The site on this 3-hydroxyacyl-CoA dehydrogenase family protein poses a mixed chemical problem. Its largely helical surface sets nonpolar side chains among acidic and basic ones, so a binder has to cover the greasy patches without leaving nearby charges buried and unpaired. All structures and binding effects here are computed predictions, not experimental measurements.

Target sequence: MVAAMADLVRGLGQVPIVLKRFIPGYVANRIQQAISAEVFRLLGEGVAAPRDIDDAIIHGLSLRIPILGHLAKADFTGLELTQRALANGSYAPPPPRTRSETLDALCAEGRIGVMAGKGYFDWGGRPPEELFRERDRKLLALKAAMAGIGRMEGT

Starting antibody Fv: VH: EVKLVESGGGLVQPGGSLRLSCATSGFTFEYYWMAWVRQPPGKALEWLAFIGDSDNNYTTDYSASVKGRFTISRDNSQSILYLQMNTLRAEDSATYYCARQLSAKSPMRYWGQGTLVTVSA VL: QVLMTQTPLSLPVSLGDQASISCRSSQSLLHSNGINYLEWYLQKPGQSPKLLIYKASNRASGVPDRFSGSGSGTDFTLKISRVEAEDLGVYYCFQSLHSPNTFGGGTKLEIK

A model of the two together, with the target as the first chain:
Amino acid sequence: MVAAMADLVRGLGQVPIVLKRFIPGYVANRIQQAISAEVFRLLGEGVAAPRDIDDAIIHGLSLRIPILGHLAKADFTGLELTQRALANGSYAPPPPRTRSETLDALCAEGRIGVMAGKGYFDWGGRPPEELFRERDRKLLALKAAMAGIGRMEGT
Amino acid sequence: EVKLVESGGGLVQPGGSLRLSCATSGFTFEYYWMAWVRQPPGKALEWLAFIGDSDNNYTTDYSASVKGRFTISRDNSQSILYLQMNTLRAEDSATYYCARQLSAKSPMRYWGQGTLVTVSA
Amino acid sequence: QVLMTQTPLSLPVSLGDQASISCRSSQSLLHSNGINYLEWYLQKPGQSPKLLIYKASNRASGVPDRFSGSGSGTDFTLKISRVEAEDLGVYYCFQSLHSPNTFGGGTKLEIK
């Protein structure tokens, strides 16, 4: 199977390997883009500050995700309830956008992220490598805890 | 303590293939950009490729010298970086290093020890 | 691709001397955000490269203050104010702004 050359054989064994590796990353990125679109709308409407948005995500959304993901969580809610909510049409996604006034203003001020010491937030003049190290320490501790807790999976 | 360890180097004939691995530990691999750099014996460092993190959809870039022949990839579940090297030539003989970057355009702060590849008939 | 030209190719020094190494790029390394994406690395004999300077002038953690980087645009300089034996090796400049990223050819710092 010289699908070892990714484009050597667009043949048969290559498709499953490429799809699995590429598709999972593509799926997660598309979901993240949808989250970002709503976050841009919330920021643009001035309803919530960046800290308030992140608090809502951390405390209101994220706890179930590592255990269940999104679809298993929906099974716990009940799919008929989800079906009815969708048919109701009370939520409209934000329109497509190519600009964010909030993001443009931040970038114009040089607030381009951790590597610049500031973005949506100020990072206290701390060296970027120290911030990344602190993030790693916390994420590795969380990964270890999740390994002990485990996921819930259907078949 | 960030650790990077290359393996998979060795002797290979021209036209052959080889896959290098870079085993990593001590950091959240999936959230970092990774790079490959090589150095032919007695010669300068040559940047080869990078691969971005999950937030950047694993975007890649390659030097002209290896584009089309080499493929950078990553397995985030095992925290391993790979370099698939095809259609090897004598001028590909070098020590191959993996390196970690914080993000796009950030420096290669941590390096492995290198693994030697020799392409010889 | 961006050509990175280092001078001199070899720099013999006595211990305690000041050393100065030049790097010129064929394209500007100054981004519109005000950052120069220019790095300096040292490779000691038998070792992996080690980061010294990033963003043209920022010392990496653990790098002695006798190392300093300067310059902007297309011309950059690494200075060592007082060379010590541990500073001997090959110095490389590197640009990370333009695709593909490129190293300079190296400058060997050696005892006179």

Numbering is sequential along each chain. Binder residues carry HC (heavy chain) or LC (light chain), and unprefixed residues belong to the target. At the start, HC T28 and HC Y32 hydrogen-bond to D136, HC Y31 rests on L139, and HC E30 pairs with K143. HC L102 lies against M115, E129 and F132. Each variant is built on and compared with the baseline, the best design so far.

Bearing HC Y31H/N57R/S106T, the binder is predicted to bind far less strongly. In the baseline, HC Y31 covers L139, while HC N57 only grazes G25, Y26 and N29, and HC S106 grazes M115. Histidine may cover leucine less well than tyrosine does, but the variant cannot be placed reliably on the target, so the cause stays open.

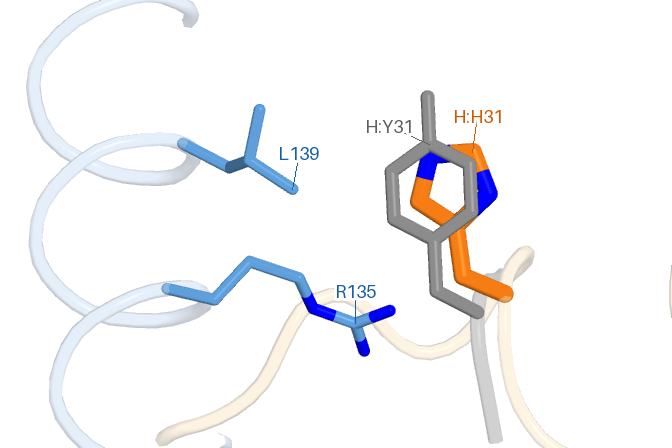
HC Y31H near R135 and L139, with the old side chain gray, the new one orange and target residues blue. These views use one predicted model apiece and draw its polar contacts as dashes; the text counts only contacts that most of the models share.

The HC R109T substitution enhances predicted affinity and becomes the baseline. This CDR-H3 position gives up its salt bridge to E129 but still rests against that residue. Meanwhile, HC S106 and HC P107 close onto M115, and LC Y54 onto P128. The shorter side chain may let its neighbors seat more snugly, outweighing the lost ion pair.

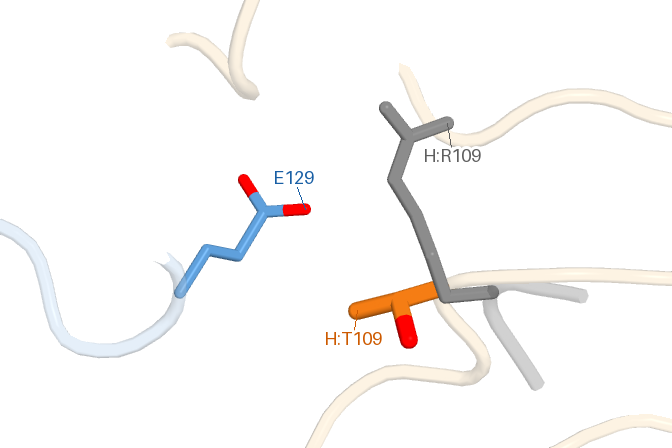
HC R109T beside E129.

Variant HC S106N/LC Y37S is computed to be affinity-lowering. HC N106 holds M115 more loosely than serine does, and LC S37 loses the tyrosine's faint contact with I112. The binder shifts, gaining a hydrogen bond from HC Y110 to E129 but losing packing at M115, P128 and E129. Looser seating is a plausible cause, though neither substitution is isolated.

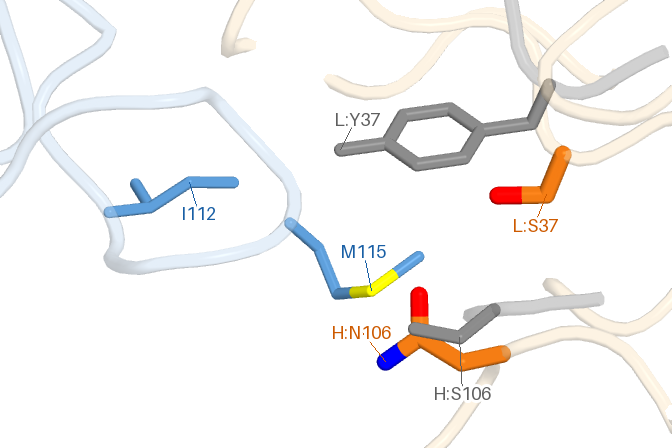
HC S106N/LC Y37S with I112 and M115.

Bearing HC S106R/LC N33E, the binder is expected to bind less strongly. HC R106 still lies on M115, but LC E33 in CDR-L1 withdraws from I112, and a carboxylate probably suits that nonpolar spot poorly. As the binder moves, HC Y32 gains a hydrogen bond to R135, while LC I35, HC P107 and HC T109 lose their hold on I112, M115 and E129, respectively.

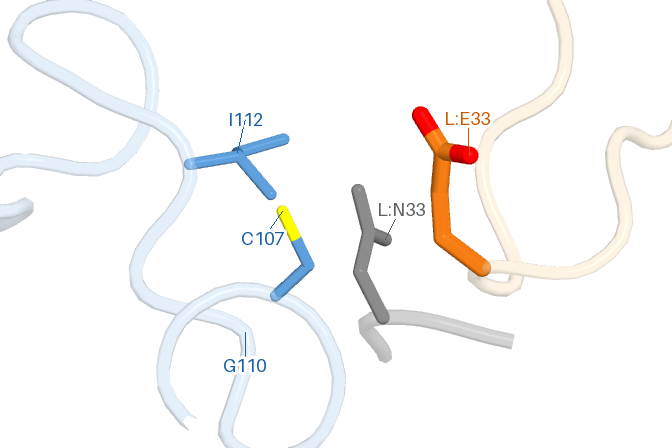
LC N33E near C107, G110 and I112.

The HC T28E substitution reduces modelled affinity. Threonine in this CDR-H1 position does double duty, hydrogen-bonding to D136 and nestling against L139 and L140. Glutamate bridges to K143 and contacts D136, bonding through its own backbone, but leaves the leucines. Although HC R100 also pairs with E129, the new ion pairs apparently cannot repay the lost nonpolar fit and an acid placed beside D136.

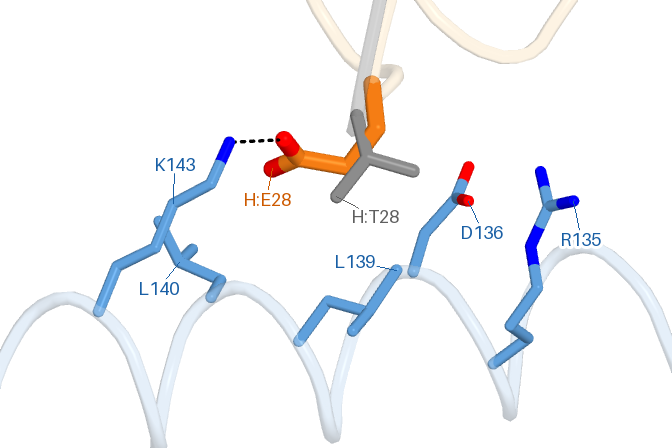
HC T28E among R135, D136, L139, L140 and K143.

Variant HC E30D/D53S/S103G is predicted to be affinity-lowering. HC D30, a methylene shorter than glutamate, no longer pairs with K143. HC position 53 has no lasting contact either way, HC G103 drops a faint touch on F132, and HC D55 loses a hydrogen bond to Q32. The broken salt bridge is a likely contributor, but is not tested alone.

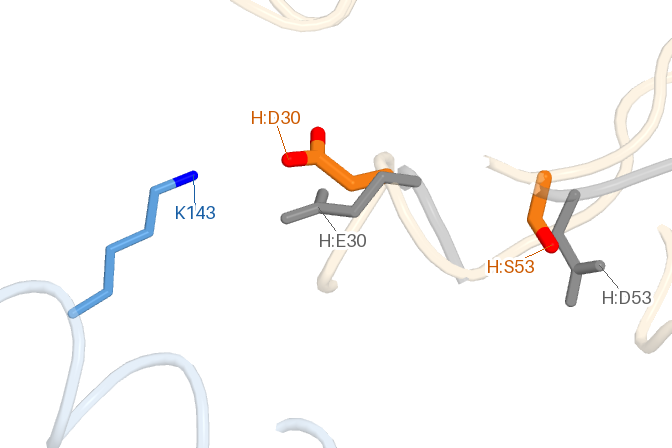
HC E30D/D53S shown with K143.

Bearing HC G26N/HC S54F/LC K55I, the binder is predicted to bind more strongly, and this becomes the baseline. Where serine has no stable contact, HC F54 in CDR-H2 lays its ring on A28 and bonds to N29 through its backbone. HC position 26 still only skims L140. LC I55 trades the lysine's hydrogen bond to the M115 backbone for a light touch. Elsewhere, LC N33 gains a backbone-to-backbone bond with G110, and HC T109 eases off E129. The new CDR-H2 foothold may explain the gain, but credit belongs to the set.

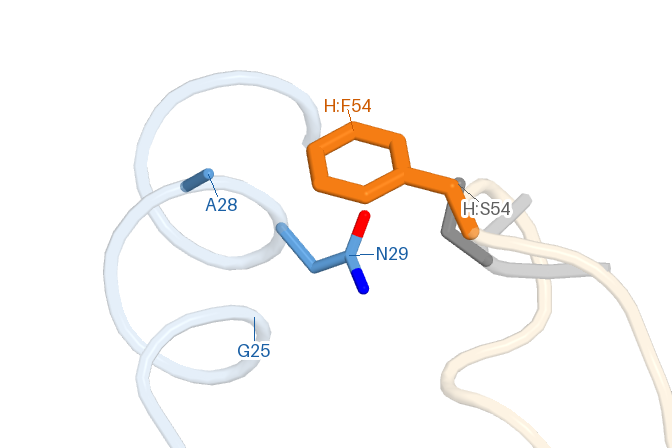
HC S54F near G25, A28 and N29.

The HC S103M/Y110W substitutions enhance computed affinity and are carried forward. HC M103 reaches from CDR-H3 to both M115 and F132, which the baseline serine does not engage. HC position 110 stays peripheral, brushing E129 instead of R133. A flexible, nonpolar methionine seems well matched to this hydrophobic patch, though both changes arrive together.

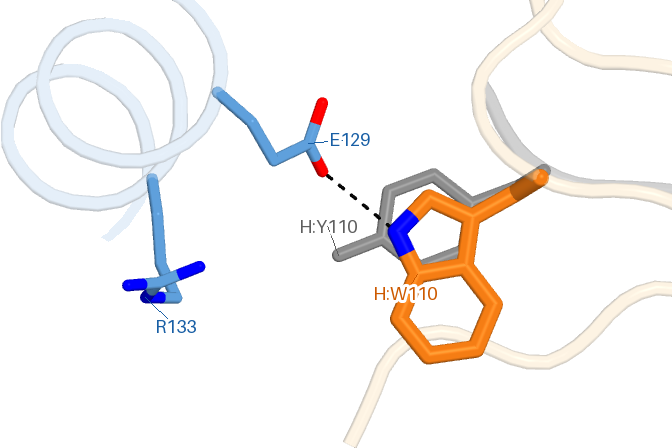
HC Y110W with E129 and R133.

Variant HC Y31Q/L102Y/P107L is modelled as sharply affinity-lowering. HC Y102 keeps F132 and adds E129, HC L107 settles on M115, and LC S61 engages E129. However, HC Q31 only skims R135 and L139, and HC F54 loses its bond to N29. Added contacts evidently do not guarantee a gain. Both variants replacing HC Y31 fare very poorly, suggesting that its ring on L139 matters, although each carries other substitutions.

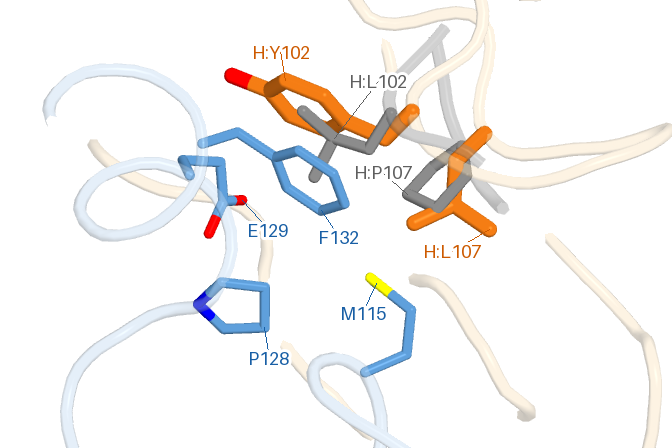
HC L102Y/P107L near M115, P128, E129 and F132.

Bearing HC F54L/LC N33L, the binder is expected to bind less strongly. HC L54 keeps the backbone bond to N29 but no longer covers A28. LC L33 moves to C107, abandoning I112 and the backbone bond with G110. Either loss could be responsible, and hydrophobicity alone seems no replacement for shape.

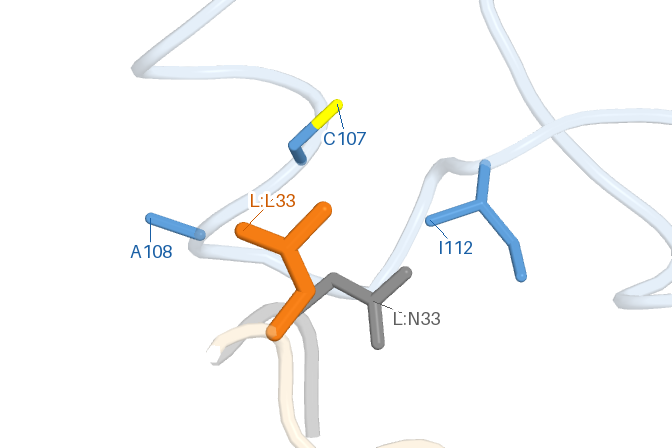
LC N33L with C107, A108 and I112.

The HC Y58D/W110Y substitutions are about neutral for predicted affinity, and the baseline is kept. HC position 58 stays clear of the target, and either ring at HC position 110 merely brushes E129. Since undoing the tryptophan costs little here, HC M103 probably supplies most of the earlier gain.

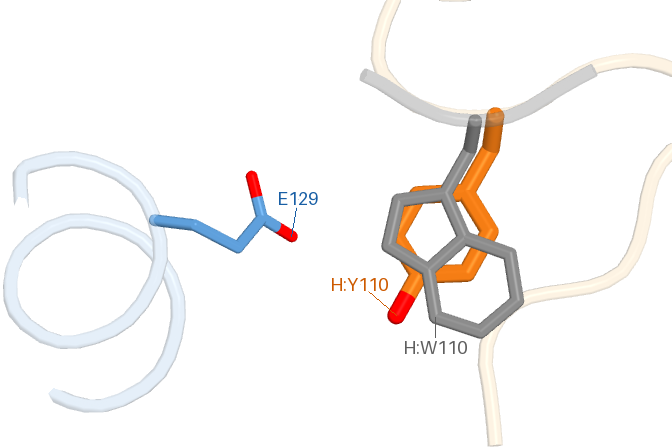
HC W110Y beside E129.

Variant HC L102T/LC Y54I is computed to be affinity-lowering. HC T102 retains F132 and adds M115. In the light-chain framework, LC Y54 spans M115 and P128, whereas isoleucine reaches only M115. The cost may come from losing the ring against proline, from a smaller, more polar partner for F132, or both.

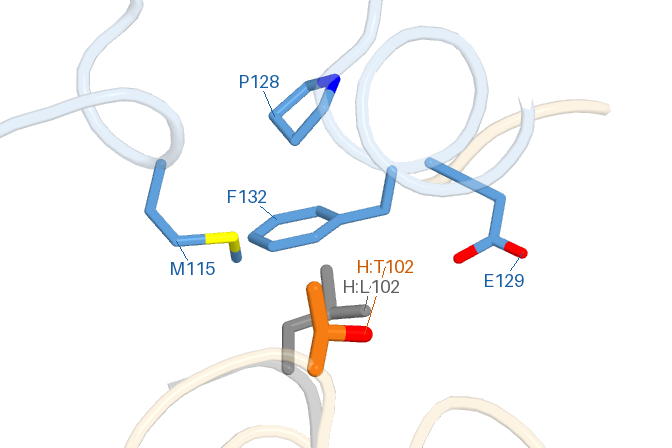
HC L102T among M115, P128, E129 and F132.

Bearing HC T28R/E30Y, the binder is predicted to bind much less strongly. HC R28 touches D136 and L140 but lacks the threonine's hydrogen bond and brings positive charge close to K143. HC Y30 drops the salt bridge to that same lysine and only grazes G11. HC R100 also parts from D136, while HC L102 picks up E129. Exchanging attraction for repulsion at K143 plausibly accounts for much of the fall.

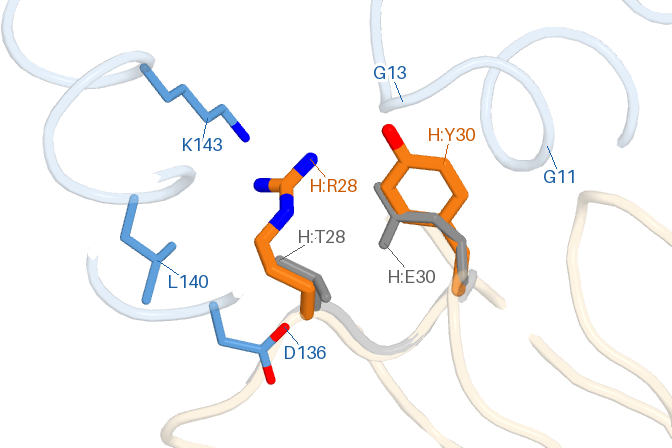
HC T28R/E30Y with G11, G13, D136, L140 and K143, the old binder overlaid on the new pose.

The HC R100T substitution leaves modelled affinity about unchanged and is not adopted. Threonine gives up the CDR-H3 salt bridge to D136 and makes no lasting contact, while HC W110 settles against R133. That packing may compensate, or the ion pair may be worth little once the cost of shedding water is paid.

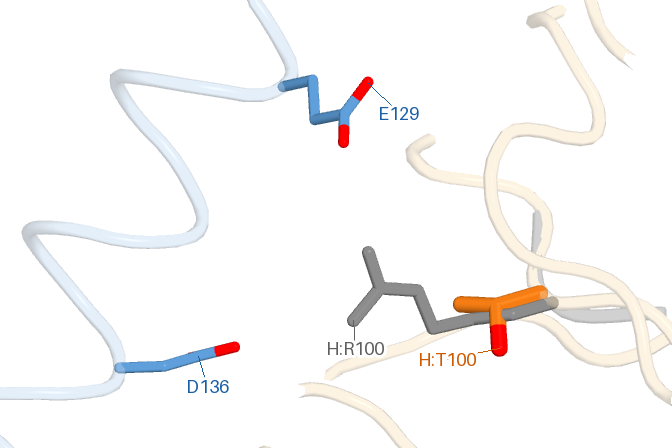
HC R100T near E129 and D136.

Variant HC Y32F/F54L is predicted to be affinity-lowering. HC F32 still lies against F132 and D136 but has no hydroxyl to bond with the aspartate. D136 also loses HC R100, while gaining a bond from the HC T28 backbone. HC L54 again uncovers A28, so the cost of the missing hydroxyl cannot be separated from that of the missing ring.

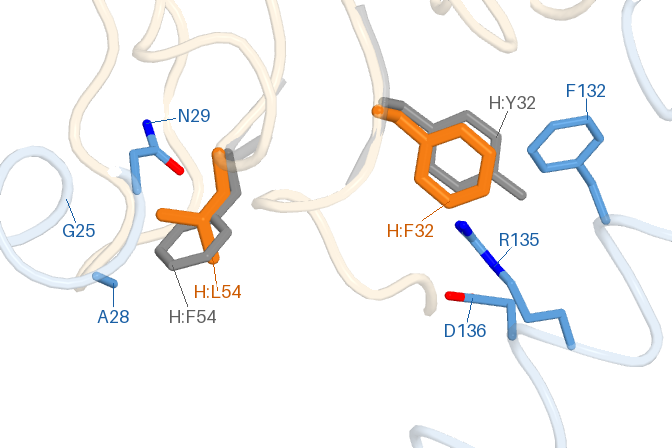
HC Y32F/F54L with G25, A28, N29, F132, R135 and D136.

Bearing HC P107E/LC Y37N, the binder is expected to bind less strongly. HC position 107 is at the fringe of M115 before and after, whereas LC N37 loses the tyrosine's close contact with it altogether. Removing an aromatic partner from methionine probably hurts, and replacing proline with an acid may also loosen CDR-H3.

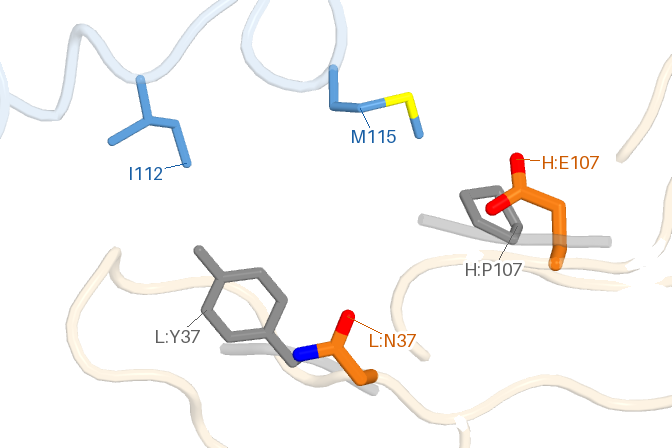
HC P107E/LC Y37N near I112 and M115.

The best design overall carries HC G26N/S54F/S103M/R109T/Y110W and LC K55I. It is predicted to bind far better than the start, and its interface is modelled with confidence.

Final sequence: VH: EVKLVESGGGLVQPGGSLRLSCATSNFTFEYYWMAWVRQPPGKALEWLAFIGDFDNNYTTDYSASVKGRFTISRDNSQSILYLQMNTLRAEDSATYYCARQLMAKSPMTWWGQGTLVTVSA VL: QVLMTQTPLSLPVSLGDQASISCRSSQSLLHSNGINYLEWYLQKPGQSPKLLIYIASNRASGVPDRFSGSGSGTDFTLKISRVEAEDLGVYYCFQSLHSPNTFGGGTKLEIK

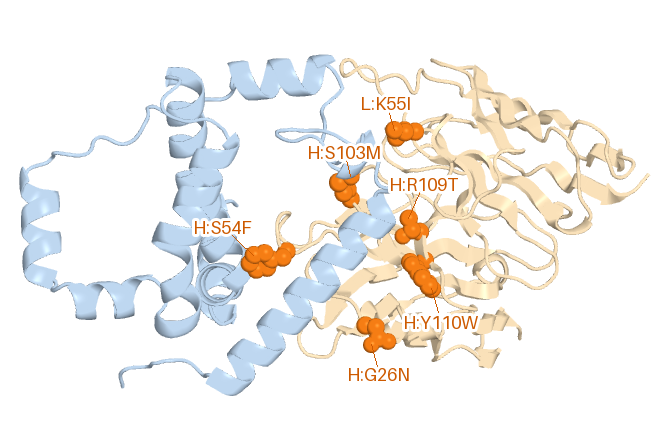
The final complex, with the target pale blue, the binder pale orange and side chains that differ from the start as orange spheres.

Along the helix running from F132 to K143, the predictions favor a precisely fitted CDR-H1. HC T28 supplies a small, branched hydrogen-bonding group, HC E30 an acid long enough to reach K143, HC Y31 a ring over L139, and HC Y32 a ring on F132 with a hydroxyl for D136. Of these, only HC T28 is tested alone.

Around M115, P128 and F132, they favor nonpolar and aromatic cover from HC L102, HC M103, LC Y37, LC Y54 and LC I55, with compact HC S106 and HC T109 alongside. At the edges, they favor an aromatic HC F54 on A28 and a neutral LC N33 against G110 and I112.

The changes to avoid, as modelled, are positive charge near K143, acids at HC 28 or LC 33, and smaller side chains in place of well-seated rings. Salt bridges need judging individually: those from HC R109 and HC R100 appear dispensable, and new ones do not make up for displacing HC T28.